Student: What surface does the binder cover on this target, an SCP domain-containing protein from the Terrabacteria group?

The target sequence is: MTIAQEILRLVNVERQRVNAPPLVLNDKLTTAAQRHAQDMATSRRMSHTGSDGSTMRSRIDATQYNWSTIGENVAMGQPTAAAVMAAWMSSPGHRQNILNPAFTELGVGYATGANRPYWAQVFARPR

The starting nanobody is: QVQLQESGGGLVQAGESLRLSCAASGGTFSSYNMGWFRQAPGKEREFVASISAGGGYTYAMDFVKGRFTISRDNSKNTLYLQMNSLKPEDTAVYYCAAIPGFIYSIRPEDYKYWGQGTQVTVSS

The predicted pose of the binder on its target:
């Protein structure tokens, strides 16, 4: 099971508990999330803003994913999918993204820089 | 919980300009992404433009791009829509709406708080 598949499984466990529809992985969203996770790892800075000034919206637009609703969670330092999911679920803003019933698709990014993991998850509803 | 109230609508002739305002109260305005929507008679409410909570990112639909500019002043808890080069097709009730700052959406269904609307009428 890849890291992305494990994050998806954990997200869908939480969504099932609140009767939200399950998400499916999407390659374009994963491309956006992975590029951002790598950027955060390279720059050693956790932010929704990329080192090139990019935003969640511009990164998703660059993949030509046609969205109607999007959201993003990022994290730094958690060593496992379970650890980062627990941290996100304990944070009200991050939890709202994970549980939002408007989303139908997920992208996951993971990278390490200087022995520190960086995580990105991108949520979307297509147009 | 935020309350929203639009103002600045009215009757204008084609080619003229209007500036709409949306006053926010009862909540933390700066924590919301804001959008403008419009609804013409017999049509569904449609997305016009949005601005991020910090004001740094805007998006406008192609049918208004270059003519309408969305902006906000978080110190005054106010959202604006500058509408230039108005056309009869822009005639509609205009609504401001708020969504949490970690979500972007063009869907009316995703916005949590809504104003009551202001009428814009553009005659030829």
């Amino acid at each position: 099971m890849t890291i992305a598949q494990e994050i998806l499984r954990l997200v869908n466990v939480e969504r099932q508990r609140v009767n939200a529809p399950p998400l499916v992985l999407n390659d374009k969203l994963t491309t956006a999330a992975q590029r951002h996770a790598q950027d955060m790892a390279t720059s050693r800075r956790m932010s929704h803003t990329g080192s090139d000034g990019s935003t969640m919206r511009s990164r998703i637009d660059a993949t030509q994913y046609n969205w109607s609703t999007i959201g993003e969670n990022v994290a730094m330092g958690q060593p496992t999918a379970a650890a980062v999911m627990a941290a996100w679920m304990s944070s009200p803003g991050h939890r709202q993204n994970i549980l939002n019933p408007a989303f139908t698709e997920l992208g996951v990014g993971y990278a390490t820089g200087a022995n520190r993991p960086y995580w990105a998850q991108v949520f979307a509803r297509p147009r | 919980q935020v309350q929203l109230q639009e103002s600045g609508g009215g009757l204008v002739q084609a080619g003229e300009s209007l500036r709409l305002s949306c006053a926010a109260s009862g909540g933390t305005f700066s924590s919301y992404n804001m959008g403008w929507f419009r609804q013409a008679p017999g049509k569904e409410r449609e997305f016009v433009a949005s601005i991020s909570a910090g004001g740094g990112y805007t998006y406008a639909m192609d049918f208004v791009k270059g003519r309408f500019t969305i902006s906000r002043d978080n110190s005054k808890n106010t959202l604006y829509l500058q509408m230039n080069s108005l056309k009869p097709e822009d005639t509609a009730v205009y609504y401001c709406a708020a969504i949490p700052g970690f979500i972007y959406s063009i869907r009316p269904e995703d916005y949590k708080y809504w104003g009551q609307g202001t009428q814009v009428t553009v005659s030829s």

Tutor: It covers the target's strand from Ser68 to Ile70 and nearby residues, including Thr55, Arg57, Trp67 and Arg125, mainly using its CDR3 loop with help from CDR2. Numbering is sequential along each chain, with no antibody scheme. All structures and binding outcomes here are computed rather than measured.

Student: Describe how the binder's Asp110 to His variant binds compared with the starting design.

Tutor: It is predicted to bind far more weakly. Asp110 in CDR3 hydrogen-bonds to the target's Thr69. Histidine yields no reliable pose, perhaps because its ring cannot reproduce that bond.

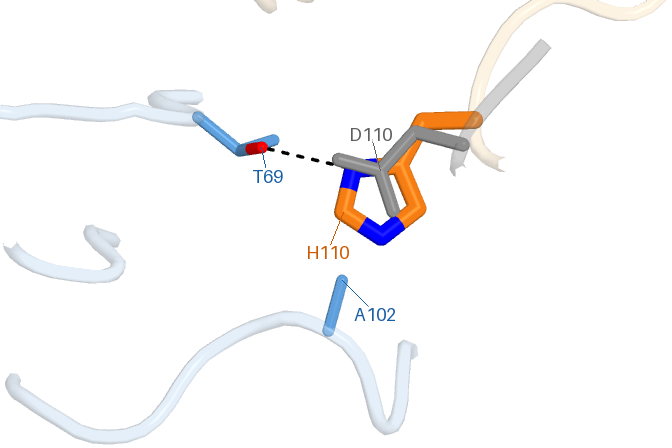
Asp110 to His near the target's Thr69 and Ala102, with the old side chain gray, the new one orange and target residues blue. The close-ups each come from a single predicted structure, whose polar contacts are dashed; the text goes by what most predictions agree on, which may be fewer bonds.

Student: Assuming Ser105 to Leu were built, would it beat the running best?

Tutor: Probably not; it is expected to fall far short. Ser105 in CDR3 hydrogen-bonds to the target's Thr69 and the backbone of Ser68. Leucine is bulkier and lacks the hydroxyl, which may explain why its binding position is uncertain.

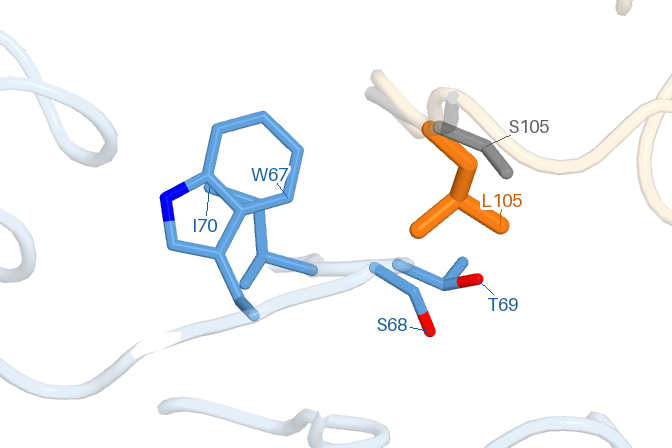
Ser105 to Leu, overlaid on the earlier pose, beside the target's Ser68 and Thr69.

Student: Briefly: Arg107 to Tyr and binding?

Tutor: Impairs it severely, by prediction. Arg107 in CDR3 rests against the target's Ser68 and Arg125. Tyrosine would relieve the crowding of positive charges, yet no convincing complex emerges.

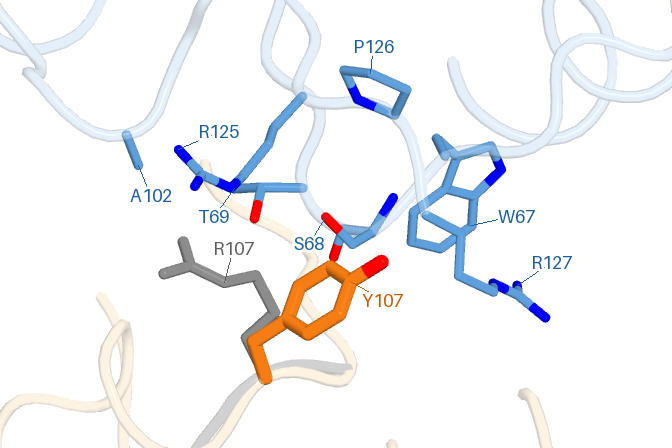
Arg107 to Tyr, overlaid on the earlier pose, near the target's Ser68 and Arg125.

Student: I'm curious whether Tyr59 to Ser leaves the target bound more firmly.

Tutor: No, about as firmly, as modelled. Tyr59 in CDR2 lies against the target's Arg57, which serine hardly reaches. The binder's Tyr104 gains contact with that arginine, possibly compensating. The starting design remains the running best.

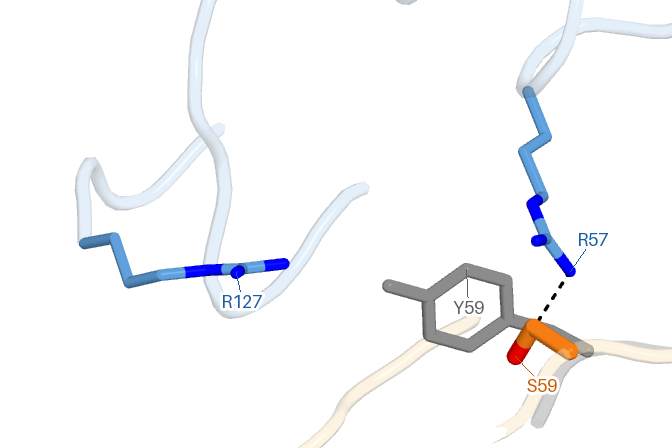
Tyr59 to Ser, with the target's Arg57 and Arg127.

Student: Would Phe102 to Trp strengthen the binder's grip?

Tutor: Yes, it strengthens predicted binding and is carried forward. Phe102 in CDR3 meets the target's helix at Gly93, Gln96 and Asn97. Tryptophan here keeps only the Gly93 contact, so the contacts don't explain the gain.

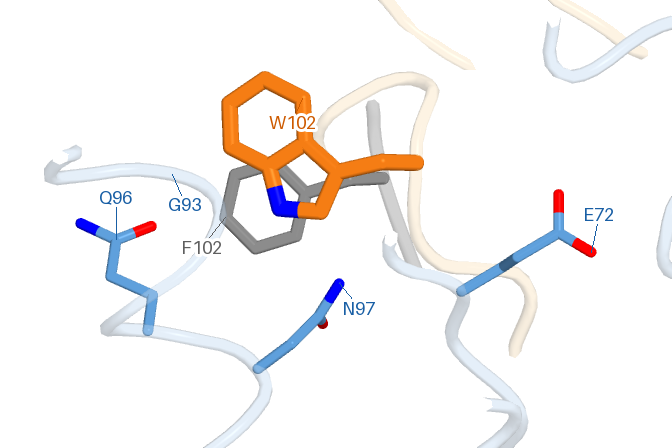
Phe102 to Trp beside the target's Gly93, Gln96 and Asn97.

Student: Say whether Ile106 to Trp hurts or helps binding.

Tutor: Hurts badly, in the prediction. Ile106 in CDR3 nestles against the target's Trp67, Ser68 and Arg127, sharing a backbone hydrogen bond with Ser68. The variant cannot be placed reliably, suggesting tryptophan is too large there.

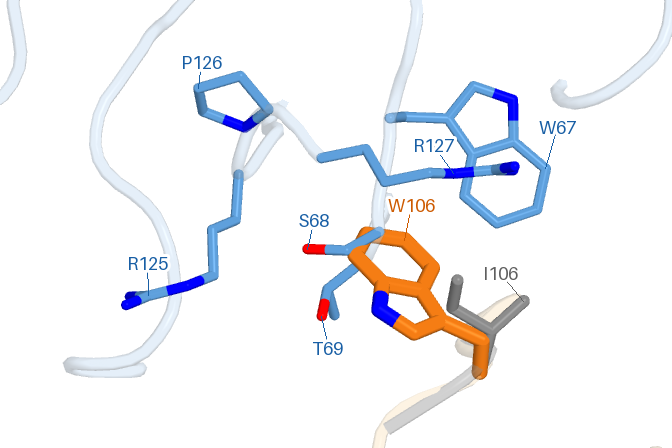
Ile106 to Trp, overlaid on the earlier pose, with the target's Trp67, Ser68 and Arg127.

Student: Describe how the Tyr57 to Trp variant binds compared with the running best.

Tutor: It is predicted to bind more weakly. The binder's Tyr57, in CDR2, touches the target's Thr55 and hydrogen-bonds to the backbone of Gly53. Tryptophan loses both contacts and only grazes the target's Arg57, which probably accounts for the decline.

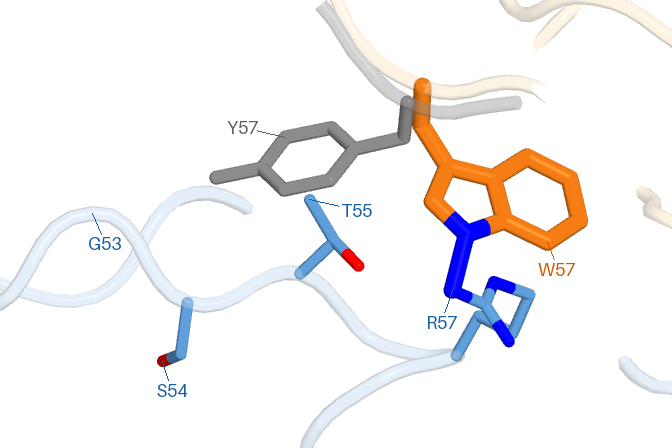
Tyr57 to Trp near the target's Gly53, Thr55 and Arg57.

Student: Assuming Arg107 to Thr were built, would it beat the running best?

Tutor: Probably not; its computed binding falls far short. Like tyrosine, threonine leaves the docking uncertain. Arginine's long, flexible reach across the target's Ser68 and Arg125 may outweigh any charge repulsion.

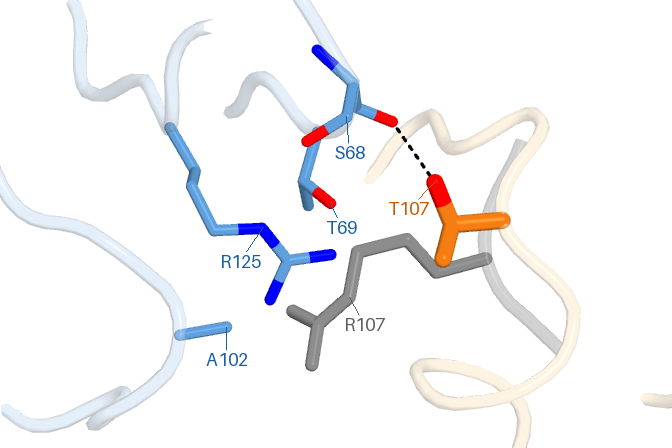
Arg107 to Thr, with the target's Ser68 and Arg125.

Student: Briefly: Tyr104 to Val and binding?

Tutor: Impairs it greatly, as modelled. Tyr104 in CDR3 presses against the target's Trp67 and Ile70, and its backbone hydrogen-bonds to that of Ile70. Valine gives no dependable pose; it may be too short, or branch too near the backbone.

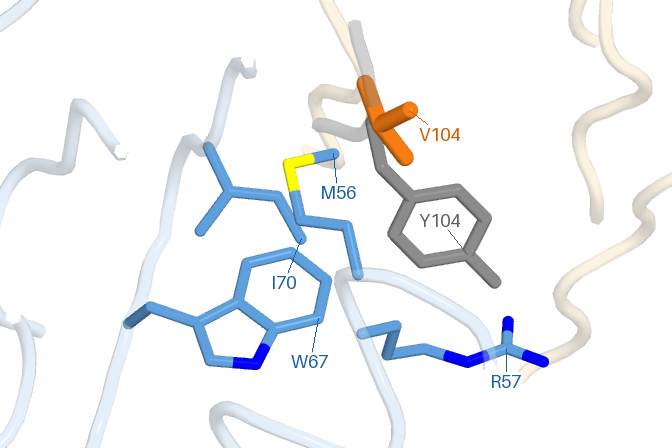
Tyr104 to Val beside the target's Trp67 and Ile70.

Student: I'm curious whether Tyr104 to Trp holds the target more firmly.

Tutor: No, far less firmly, by prediction. No trustworthy arrangement emerges, possibly because the double ring overfills the space tyrosine occupies beside the target's Trp67 and Ile70.

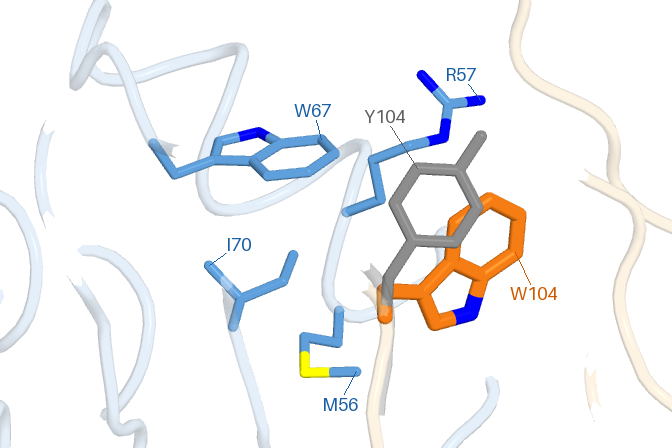
Tyr104 to Trp, with the target's Met56, Trp67 and Ile70.

Student: Would Tyr104 to Leu strengthen the grip?

Tutor: Yes, predicted binding strengthens, and Leu104 joins Trp102 in the running best. Leucine preserves tyrosine's contacts and adds one with the target's Arg57, suggesting a better fit. Elsewhere, the binder's Tyr59 gains contact with the target's Trp67, while the binder's Thr58 loses a backbone hydrogen bond to the target's Arg57.

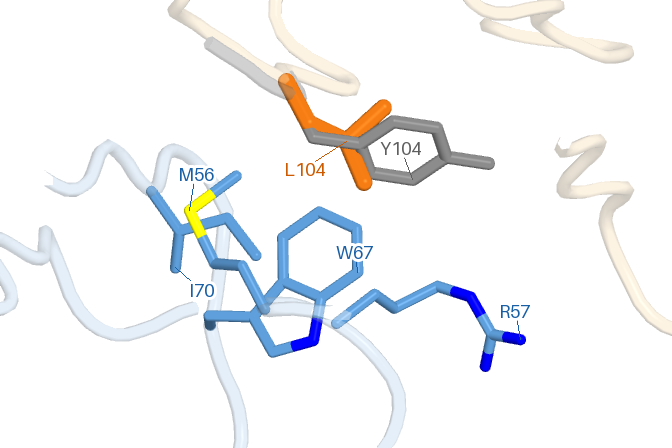
Tyr104 to Leu among the target's Arg57, Trp67 and Ile70.

Student: Say whether Thr58 to Tyr hurts or helps.

Tutor: Hurts, according to the prediction. At this CDR2 position, both residues merely brush the target's Arg57, so the contacts offer no clear reason.

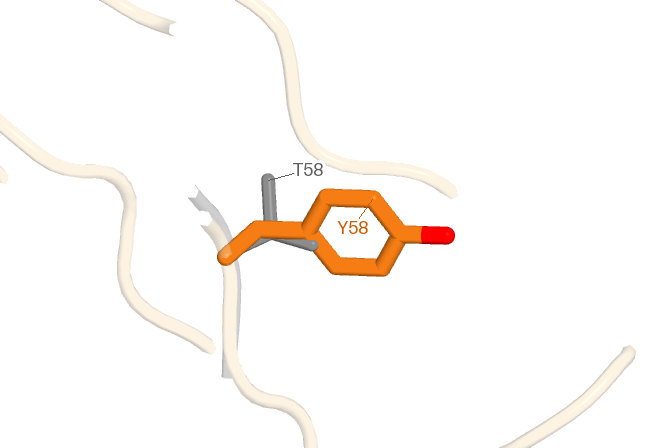
Thr58 to Tyr, with no target residue close enough to draw.

Student: Describe how the Leu104 to Pro variant binds compared with the running best.

Tutor: It is expected to bind far more weakly, and its placement is uncertain. Leucine touches the target's Arg57, Trp67 and Ile70. Proline restricts the backbone and lacks an amide hydrogen, so it may disrupt the backbone pairing with Ile70.

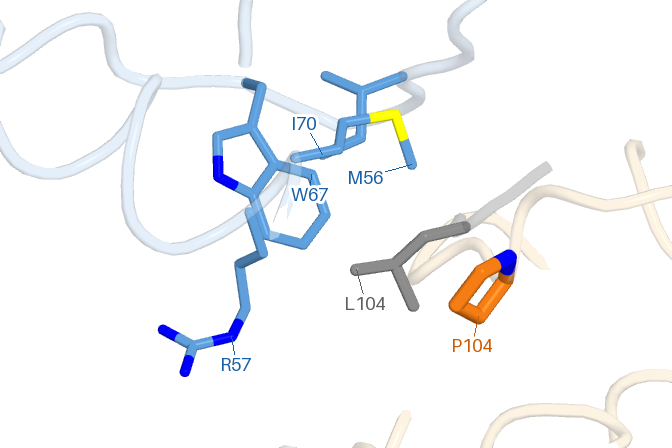
Leu104 to Pro, overlaid on the earlier pose, near the target's Arg57, Trp67 and Ile70.

Student: Assuming Ile106 to Gly were built, would it beat the running best?

Tutor: Probably not; the prediction puts it far behind, without a credible pose. Glycine removes the side chain lying against the target's Trp67 and Arg127, and its flexibility may loosen the backbone bond to Ser68.

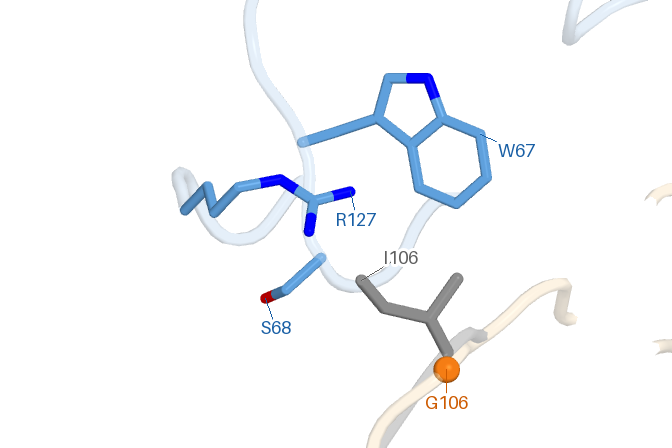
Ile106 to Gly beside the target's Trp67, Ser68 and Arg127.

Student: Briefly: Tyr57 to Asp and binding?

Tutor: Improves it greatly, by prediction, and the replacement is kept. In the running best, tyrosine simply leans on the target's Thr55. Aspartate retains that contact, adds a hydrogen bond to Thr55, and settles against the target's Arg57 in a salt bridge. Matching this polar, positive patch probably drives the gain.

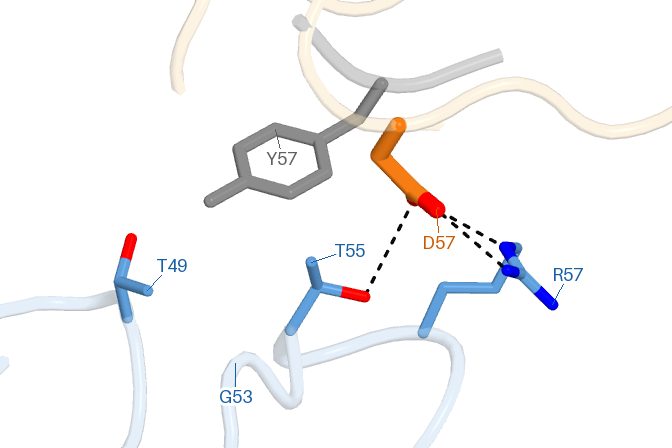
Tyr57 to Asp, with the target's Thr55 and Arg57.

Student: I'm curious whether Leu104 to Gln leaves the target bound more firmly.

Tutor: No, about as firmly, as computed, so leucine stays. Glutamine keeps the contacts with the target's Arg57, Trp67 and Ile70, backbone bond included, although the binder's Asp57 loses its packing against that arginine. Size and shape seem to matter more here than hydrophobicity.

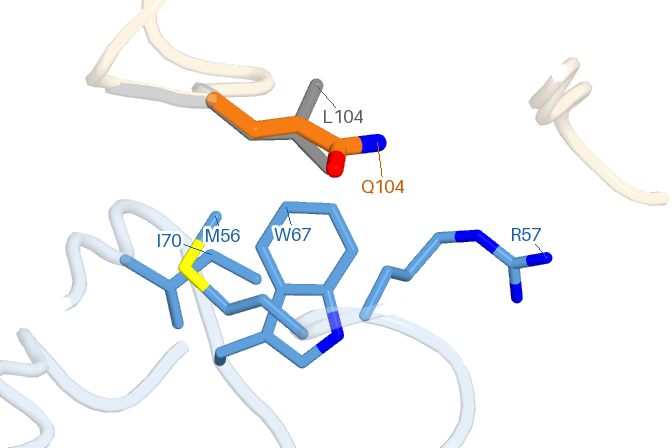
Leu104 to Gln among the target's Arg57, Trp67 and Ile70.

Student: Which design is best overall?

Tutor: The one combining Tyr57 to Asp, Phe102 to Trp and Tyr104 to Leu. It is predicted to bind far better than the start, with a confidently modelled interface.

Its sequence is: QVQLQESGGGLVQAGESLRLSCAASGGTFSSYNMGWFRQAPGKEREFVASISAGGGDTYAMDFVKGRFTISRDNSKNTLYLQMNSLKPEDTAVYYCAAIPGWILSIRPEDYKYWGQGTQVTVSS

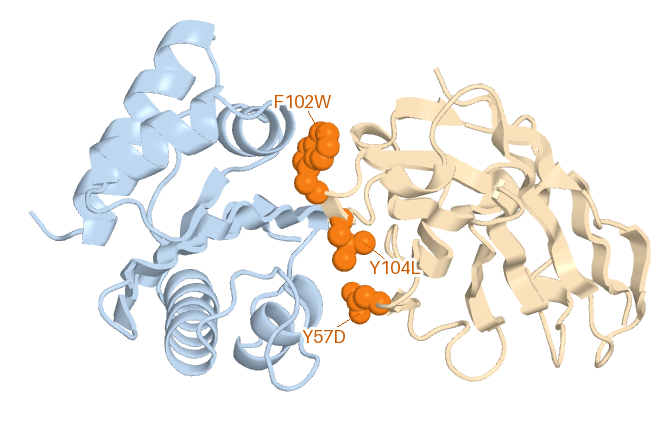
The whole final complex, with the target pale blue, the binder pale orange and the side chains that differ from the start as orange spheres.

Student: What does this target want from a binder?

Tutor: The predictions favor a CDR3 that pairs with the target's strand, the backbones of binder positions 104 and 106 bonding to Ile70 and Ser68 respectively. Position 104 does best with a medium side chain, leucine or glutamine, and 106 with isoleucine. The binder's Ser105 and Asp110 supply small polar partners for the target's Thr69, and its Arg107 is worth retaining despite the neighboring positive charge.

Around that core, they favor tryptophan at binder position 102, which in the final complex covers the target's Gly93, Gln96 and Asn97, and aspartate at binder position 57, facing the target's Thr55 and Arg57. Binder position 59 tolerates serine as well as tyrosine. The binder residues they disfavor are valine, tryptophan or proline at 104, glycine or tryptophan at 106, leucine at 105, tyrosine or threonine at 107, histidine at 110 and, less severely, tryptophan at 57 or tyrosine at 58.